# Reading an antibody interface on a DUF1508 protein

The starting design is an antibody Fv that sits across the strands and neighboring loops of a DUF1508 domain-containing protein from Micromonosporaceae. All structures and outcomes here are computed, with binding judged from modelled complexes and not measured. HC and LC mark the antibody's heavy and light chains, and each chain is numbered sequentially as shown.

Target sequence, possibly one domain of the protein: MIRFEARQDGSGRWRLVSRTRAGADVLAHEAGTPDLLPWRQAVEWLRRGGGEVEVVGTPVEHFHWVLHAADGTVVAESPAVHRDPAVCRIAFTNAERAARTVFGGLREPQASGGRLTRHPARLS

Starting design: VH: QVQLQESGPGLVAPSQSLSITCTVSGFSLTYLNVNWVRQPPGKGLEWLGMIQIDGNPKYNSALKSRLSISKDNSKSQVFLKMNSLHTDDTARYYCARLYHRALDYWGQGTTVTVSS VL: DIVLTQSPASLSASVGETVTITCRASGNVKNKLAWYQQKQGKSPQLLVYYASRLEDGVPSRFSGSGSGTQYSLKINSLQPDDFGSYYCQHNDGSSGTFGGGTKLEIK

Here is the predicted structure of the unmutated complex.
């Protein structure tokens, strides 16, 4: 089960979590300070693509991914939990899919009053 | 513990070649790039090049014709060669590892003097 | 090739002051910019990566900022240990270049 969790205290902290019988796996979270974006802008890069993913680590330090916006701003990261760079790239692909599942893609207008508004597409 | 250590010839004559070995420990050259940087006495840092994880070297374009960078993953060693030395190549030579697009660990450096 | 123009080349300041060093790139480096401190006779030490992210163990009075072609390192409340040389660097994993350096001296 995929959940999006954001603190309501204005801190800009958020995470995308896969919950299992064994606990919760953090798929993605906010960039480190001071590069925090509003979570809607940050998550849009993960959902729509167009950024640059960087996989960084060693087997001892473990691997994590860092997602850069087109201008280079760090918009999202994973925890350093992967022992292999190929597994870390798959984890990024899974985080992209999870973001699309939770926030959806473009939608056709619904028949009545419950219309969803798209997230802003441009981050710069 | 991540460590890098340079070993070079000390004194070299003009027009000869320079060879320096960087020995690394605490990480594998199959996962992280290693860069070469030099610093002439009293001057700033100059990037020379790097060896990428797949063994592909990249060079400072101004020095490319004189540089060769290679590595031996099994020995944890990176090699710098510079041909056609001038006295202006007198410098302290460093190797450093690339992590998060930055050089997070540096060797202590080795001084090379080019003098007749 | 990217060229980094660092200014000022030298700067004098007193303990407790705030200083700013700038680094201008000849093209968009997309925040792939690092800052280093070098004390005399020592190897450089990483301060900032990704333009604004502090390396572990670096005091919070250091901060990096900027985007595109214009970047800055700010040092609040200068301490005696902060005097030395500072360099910016662009590295994208395929090329690298350093700024010319800034020597920060005690006034």
């Amino acid at each position: 089960m995929i959940r999006f969790e954001a603190r309501q205290d204005g801190s800009g902290r958020w995470r995308l979590v896969s919950r299992t019988r064994a606990g919760a796996d953090v798929l993605a979270h906010e960039a480190g300070t001071p590069d925090l974006l509003p979570w809607r802008q940050a998550v849009e890069w993960l959902r729509r693509g167009g950024g640059e993913v960087e996989v960084v680590g060693t087997p001892v330090e473990h691997f994590h991914w860092v997602l850069h916006a087109a201008d280079g701003t760090v918009v999202a990261e994973s925890p350093a939990v992967h022992r292999d760079p190929a597994v870390c790239r798959i984890a990024f692909t899974n985080a992209e899919r999870a973001a699309r599942t939770v926030f959806g893609g473009l939608r056709e207008p619904q028949a009545s009053g419950g219309r969803l508004t798209r997230h802003p597409a441009r981050l710069s | 513990q991540v460590q890098l250590q340079e070993s070079g010839p000390g004194l070299v004559a003009p027009s000869q070649s320079l060879s320096i070995t960087c020995t690394v420990s605490g990480f594998s050259l199959t996962y992280l790039n290693v860069n070469w940087v030099r610093q002439p006495p009293g001057k700033g840092l100059e990037w020379l090049g790097m060896i990428q994880i797949d063994g592909n070297p990249k060079y400072n374009s101004a020095l490319k014709s004189r540089l060769s960078i290679s590595k031996d993953n099994s020995k944890s060693q990176v090699f710098l060669k510079m041909n056609s030395l001038h006295t202006d190549d007198t410098a302290r030579y460093y190797c450093a590892r690339l992590y998060h697009r930055a050089l997070d660990y540096w060797g202590q450096g080795t001084t090379v003097t080019v003098s007749s | 090739d990217i060229v980094l123009t660092q200014s000022p080349a030298s700067l004098s300041a007193s303990v407790g002051e705030t200083v700013t060093i700038t680094c201008r790139a000849s093209g968009n480096v997309k925040n792939k910019l690092a800052w280093y401190q070098q004390k005399q006779g020592k190897s450089p030490q990483l301060l900032v990566y990704y333009a604004s992210r502090l390396e572990d163990g670096v005091p919070s009075r250091f901060s990096g900022s900027g985007s595109g072609t214009q970047y800055s390192l700010k040092i609040n409340s200068l301490q005696p240990d902060d005097f030395g040389s500072y360099y910016c660097q662009h590295n994208d994993g395929s090329s690298g270049t350093f700024g010319g350096g800034t020597k920060l001296e005690i006034k």

In CDR-H3, HC Arg97 and HC Arg101 pair with target glutamates, while HC Tyr99 and HC His100 lie against target Val56. CDR-H1 covers the region around target Pro59. The light chain spans target Glu52 to Glu77 and also reaches target Gly32. Each trial makes one mutation in the running best, which is initially this design.

## CDR-H3 and CDR-H1

HC Arg101 forms salt bridges with target Glu52 and Glu54, two acidic residues on one strand, and also packs against Glu54. What happens on changing HC arginine 101 to histidine?

Prediction: Affinity falls sharply in the model, and the starting design stays. The variant has no reliable placement on the target. Histidine is shorter and mostly neutral at physiological pH, so it probably cannot serve both carboxylates.

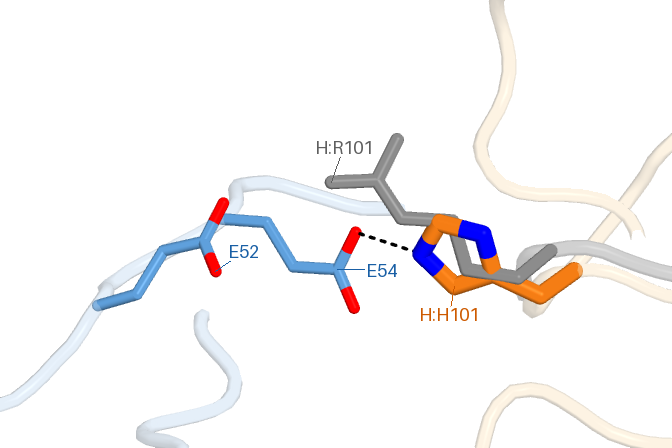
HC arginine 101 to histidine beside target Glu52 and Glu54, with the old side chain gray, the new one orange and target residues blue. In every panel, a dashed line is a polar contact in that particular model; the text goes by what most predictions agree on, which may be fewer bonds.

HC Tyr31, in CDR-H1, rests against target Pro59, Phe63 and Pro85, a nonpolar patch. How does HC tyrosine 31 to phenylalanine fare?

Prediction: The mutation is strongly disfavored by the calculation and is dropped. No dependable pose emerges. The contacts do not explain this, since phenylalanine keeps the ring and the lost hydroxyl had no hydrogen bond to the target.

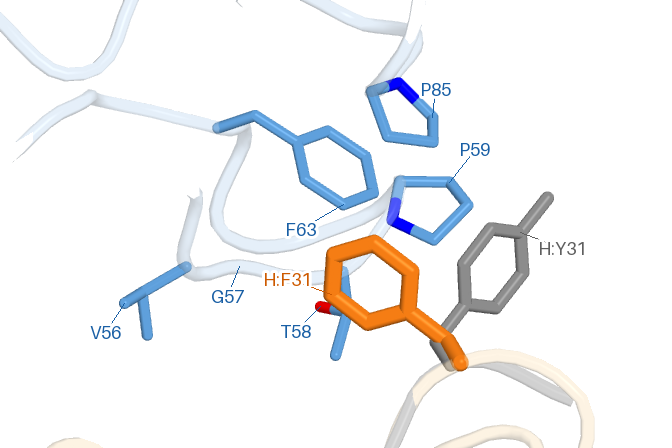
HC tyrosine 31 to phenylalanine, overlaid on the earlier pose, near target Pro59, Phe63 and Pro85.

With HC Tyr31 still on those two prolines and the phenylalanine, what follows from HC tyrosine 31 to arginine?

Prediction: It is predicted to destabilize the complex greatly, so tyrosine stays. The binding arrangement is again uncertain. A long, charged side chain may be a poor match for this nonpolar patch, though there is no trustworthy structure to check.

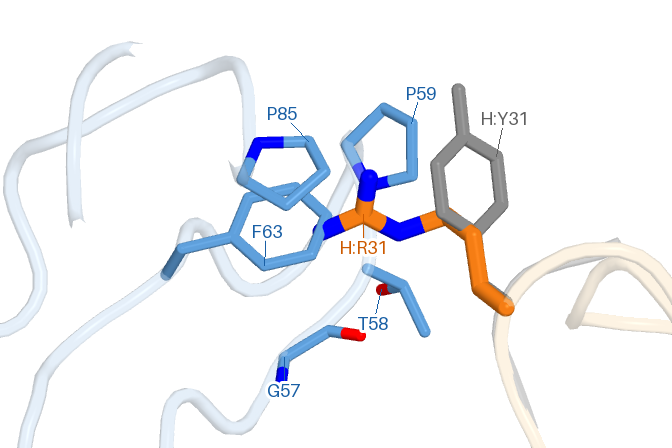
HC tyrosine 31 to arginine, overlaid on the earlier pose, with target Thr58, Pro59, Phe63 and Pro85.

Back in CDR-H3, HC Arg101 bridges target Glu52 and Glu54. What is the effect of HC arginine 101 to glycine?

Prediction: Predicted affinity falls steeply, leaving the starting design as the running best. The model cannot settle on a pose. Glycine removes the side chain altogether, and this result together with histidine's suggests that arginine's reach and charge help anchor the antibody.

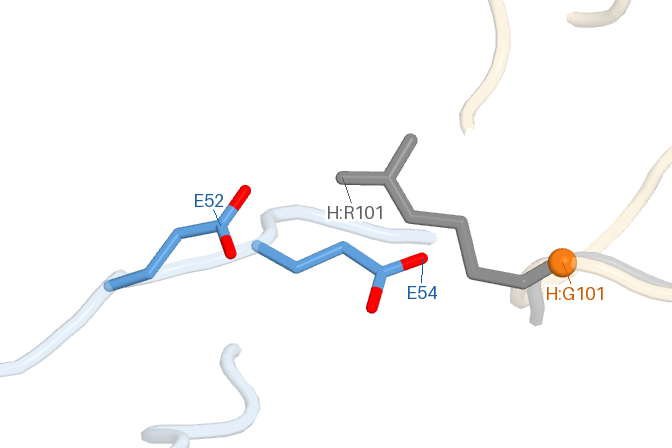
HC arginine 101 to glycine, overlaid on the earlier pose, next to target Glu52 and Glu54.

## Around the rim of the interface

HC Ile53 lies in CDR-H2 and has no steady contact with the target. What comes of HC isoleucine 53 to proline?

Prediction: The calculation favors it, and the variant becomes the running best. Proline makes no steady target contact either, so contacts cannot account for the gain. Its ring restricts the backbone and might hold the loop in a useful shape.

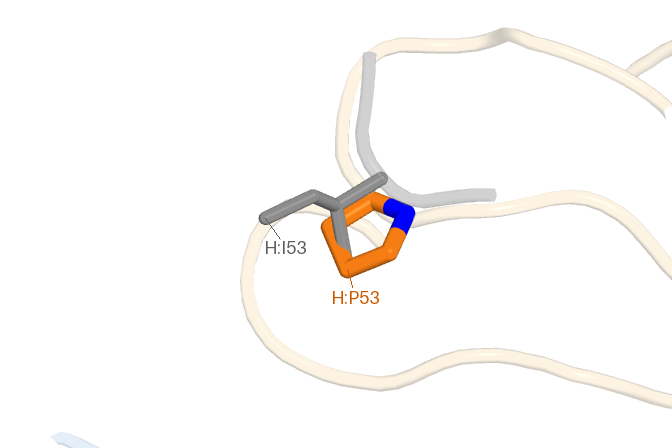
HC isoleucine 53 to proline, with no target residue near enough to draw.

LC Asn31, in CDR-L1, packs against Gly72 in a target loop. How does the complex respond to LC asparagine 31 to lysine?

Prediction: Predicted affinity rises, and the lysine is carried forward. It keeps the Gly72 contact and extends to target Thr73, packing against it and forming a hydrogen bond. The longer reach is the likely benefit. Target Asp71 is nearby, but no salt bridge to it appears.

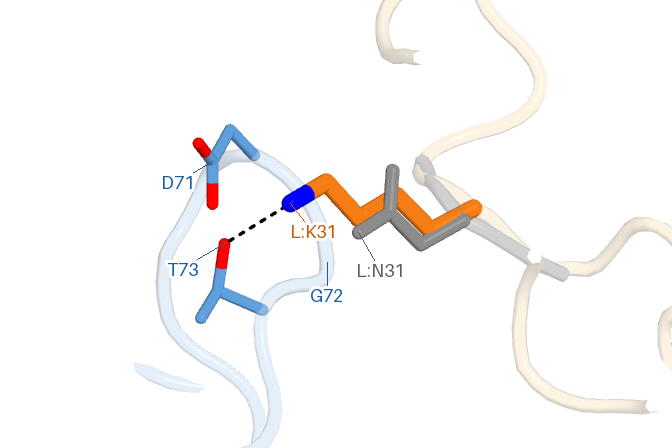
LC asparagine 31 to lysine alongside target Asp71, Gly72 and Thr73.

HC Phe27, in CDR-H1, only grazes target Thr58. What about HC phenylalanine 27 to aspartate?

Prediction: This mutation is predicted to stabilize the complex and joins the running best. The aspartate hydrogen-bonds to target Thr58 and packs against both Thr58 and Val60. These gains seem to outweigh two possible costs: its negative charge sits close to target Glu61, and HC Leu32 loses its own contact with Thr58.

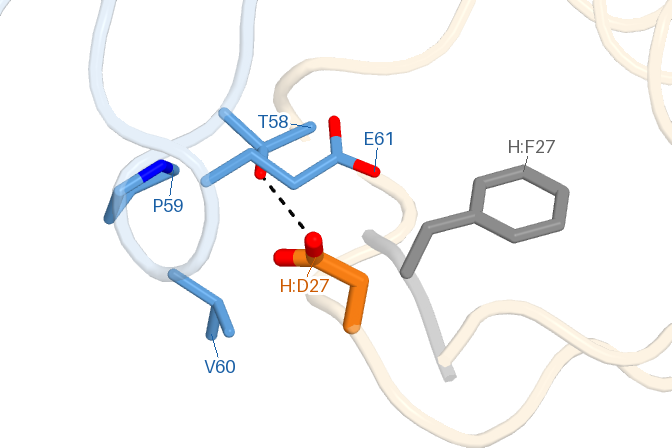
HC phenylalanine 27 to aspartate with target Thr58, Pro59, Val60 and Glu61.

## The target's strands and adjoining loops

LC Tyr50, in CDR-L2, packs against target Val66, His68 and Val74 and hydrogen-bonds to Glu54. What does LC tyrosine 50 to tryptophan do?

Prediction: It is heavily disfavored by the calculation and is not kept. Tryptophan packs against the same three residues, and LC Arg53 gains a contact with target Thr33, but the hydrogen bond to Glu54 disappears. Aromatic packing alone therefore looks insufficient, and tyrosine's hydroxyl probably matters here.

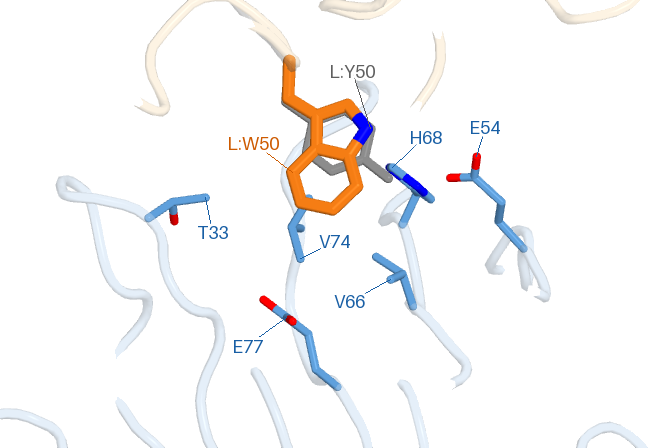
LC tyrosine 50 to tryptophan among target Glu54, Val66, His68 and Val74.

Further along CDR-L2, LC Arg53 forms a salt bridge with target Glu77. In the running best it also packs against target Gly32 and hydrogen-bonds to that residue's backbone. Where does LC arginine 53 to glutamine lead?

Prediction: Modelled affinity falls, so arginine remains. Glutamine still touches Gly32 but makes neither the salt bridge nor the backbone hydrogen bond. A shorter, neutral side chain apparently cannot tie these two parts of the target to the antibody.

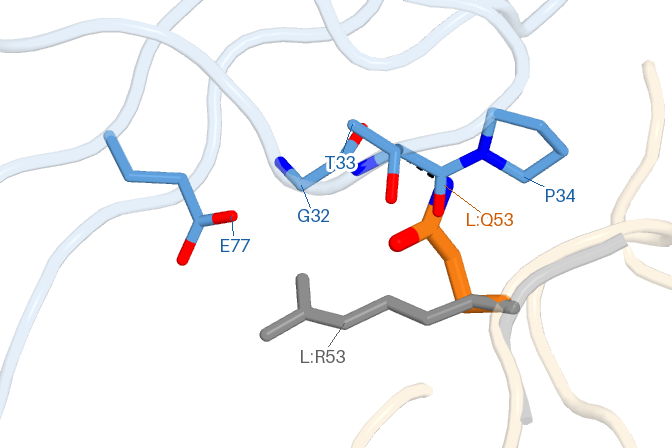
LC arginine 53 to glutamine near target Gly32, Thr33 and Glu77.

HC Tyr99, in CDR-H3, began with contacts to target Val56, Gly57 and Glu61, but in the running best it packs only against Val56. How does HC tyrosine 99 to leucine compare?

Prediction: Predicted affinity is essentially unchanged, and the running best keeps tyrosine. Leucine packs against both Val56 and Gly57. The position seems to supply nonpolar contact, which an aliphatic side chain can offer about as well as a ring.

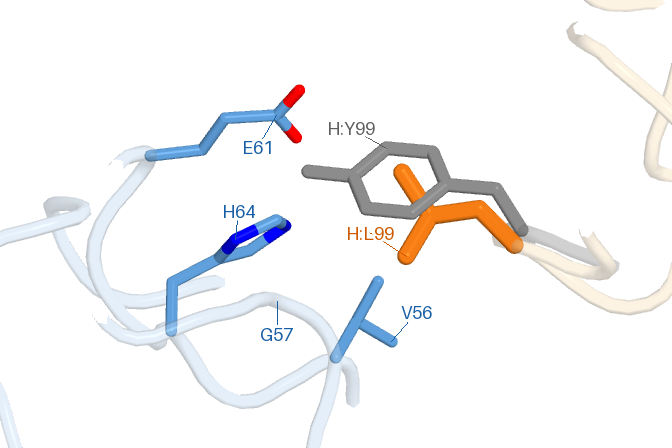
HC tyrosine 99 to leucine with target Val56, Gly57, Glu61 and His64.

LC Lys30, in CDR-L1, now just brushes the target loop at Ala70, Asp71 and Gly72. What results from LC lysine 30 to arginine?

Prediction: The calculation has no clear preference, so lysine stays. Arginine forms a hydrogen bond to the backbone of target Ala70. A bond at the edge of an interface competes with water, which may be why this one brings no evident gain.

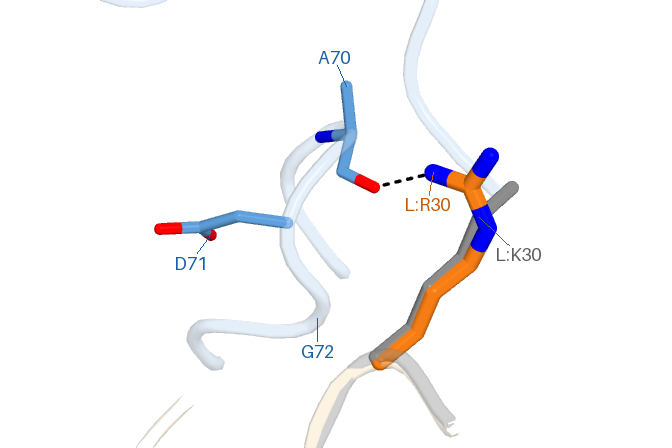
LC lysine 30 to arginine beside target Ala70, Asp71 and Gly72.

LC Tyr50 still combines a hydrogen bond to target Glu54 with packing on Val66, His68 and Val74. What happens with LC tyrosine 50 to lysine?

Prediction: The complex is predicted to be severely destabilized, and the mutation is set aside. Lysine finds no steady target contact, the antibody shifts, and HC His100 loses its hydrogen bond to target His64. Although lysine could in principle pair with Glu54, the site appears to need a flat ring and a well-placed donor together.

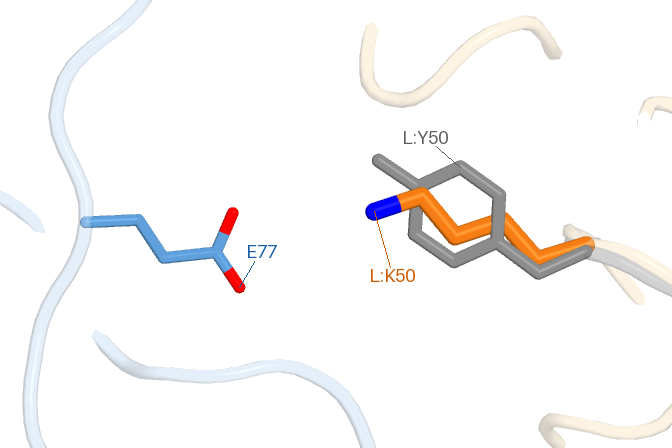
LC tyrosine 50 to lysine, with the earlier binder overlaid on the variant's pose and target Glu77 drawn.

## The Pro59 patch and the Gly32 loop

HC Tyr31 continues to lie against target Pro59, Phe63 and Pro85. How is HC tyrosine 31 to proline received?

Prediction: Computed affinity holds about level, and tyrosine is retained. Proline packs against target Thr58 and Phe63. Meanwhile HC Asp27 gains a hydrogen bond to the backbone of target Val60, HC Ser28 meets target Pro59, and HC His100 loses its contact with target Val56. The new contacts made by its neighbors may compensate for the smaller side chain.

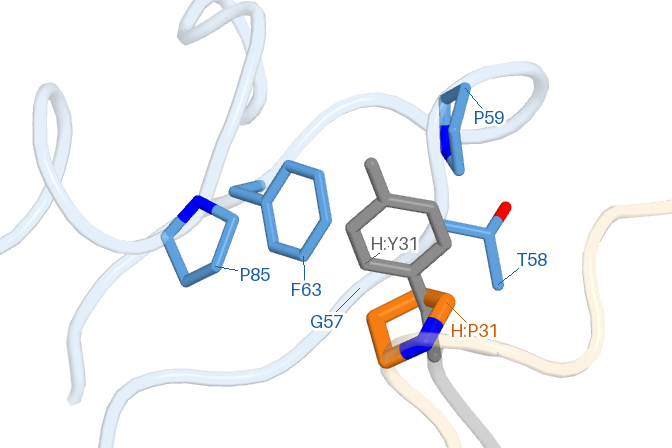
HC tyrosine 31 to proline with target Thr58, Pro59, Phe63 and Pro85.

Starting again from HC Tyr31 on target Pro59, Phe63 and Pro85, what does HC tyrosine 31 to histidine bring?

Prediction: It is neither favored nor disfavored by the calculation, and the running best stands. Histidine packs against the same three residues, so its ring plausibly does the same job. Yet no simple rule about rings or hydroxyls explains why histidine and proline are tolerated and phenylalanine is not. Phenylalanine and arginine were tried in the starting design, so the different background may contribute.

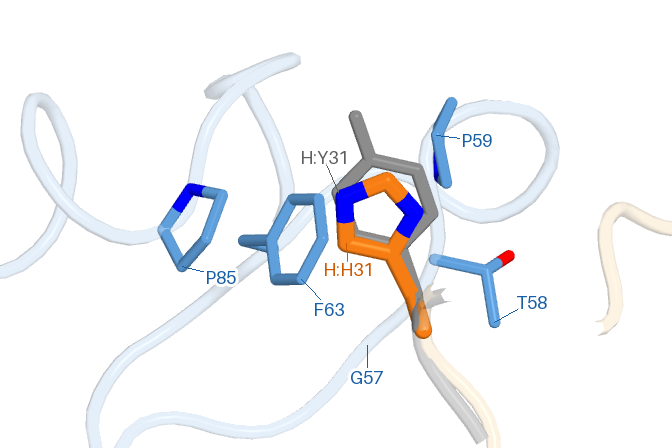
HC tyrosine 31 to histidine against target Pro59, Phe63 and Pro85.

LC Arg53 links the backbone of target Gly32 with the side chain of target Glu77. What follows from LC arginine 53 to glutamate?

Prediction: Predicted affinity falls a long way, and arginine is kept. Glutamate packs against target Thr33 and hydrogen-bonds to it, but the Gly32 contacts and the salt bridge are gone. Neutral glutamine costs less than this charge reversal, which suggests that Glu77 calls for a positive partner.

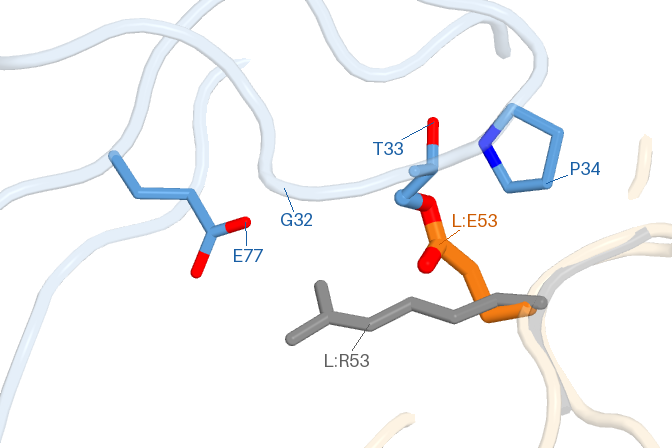
LC arginine 53 to glutamate with target Gly32, Thr33, Pro34 and Glu77.

## What the target asks of a binder

The best design overall carries HC isoleucine 53 to proline, LC asparagine 31 to lysine and HC phenylalanine 27 to aspartate. It is strongly favored over the start by the calculation, and its interface is modelled with confidence.

Final design: VH: QVQLQESGPGLVAPSQSLSITCTVSGDSLTYLNVNWVRQPPGKGLEWLGMIQPDGNPKYNSALKSRLSISKDNSKSQVFLKMNSLHTDDTARYYCARLYHRALDYWGQGTTVTVSS VL: DIVLTQSPASLSASVGETVTITCRASGNVKKKLAWYQQKQGKSPQLLVYYASRLEDGVPSRFSGSGSGTQYSLKINSLQPDDFGSYYCQHNDGSSGTFGGGTKLEIK

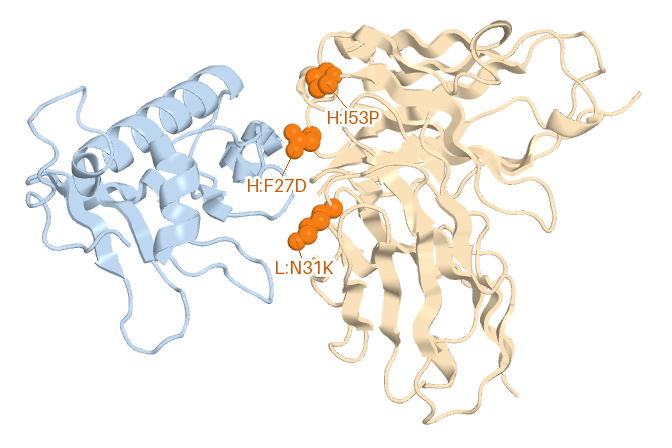
The whole final complex, with the target pale blue, the binder pale orange and the side chains that differ from the start as orange spheres.

The predictions favor long, positive side chains facing the target's glutamates: HC Arg101 at Glu52 and Glu54, and LC Arg53 at Glu77. They also favor LC Tyr50, whose ring covers target Val66, His68 and Val74 while its hydroxyl reaches Glu54. HC Arg97 at target Glu61, LC Lys32 at Glu52 and HC His100 at His64 complete the interface, though none was tested by mutation.

At the rim, the calculation prefers hydrogen-bonding side chains that reach the target's threonines, with HC Asp27 at Thr58 and LC Lys31 at Thr73. It also prefers proline at HC 53, away from the target. There is latitude at HC 99 for tyrosine or leucine, at LC 30 for lysine or arginine, and at HC 31 for tyrosine, histidine or proline.

The changes to avoid, according to these predictions, are shortening or neutralizing HC Arg101 or LC Arg53, placing an acid at LC 53, replacing LC Tyr50 with tryptophan or lysine, and, at least in the starting design, putting phenylalanine or arginine at HC 31.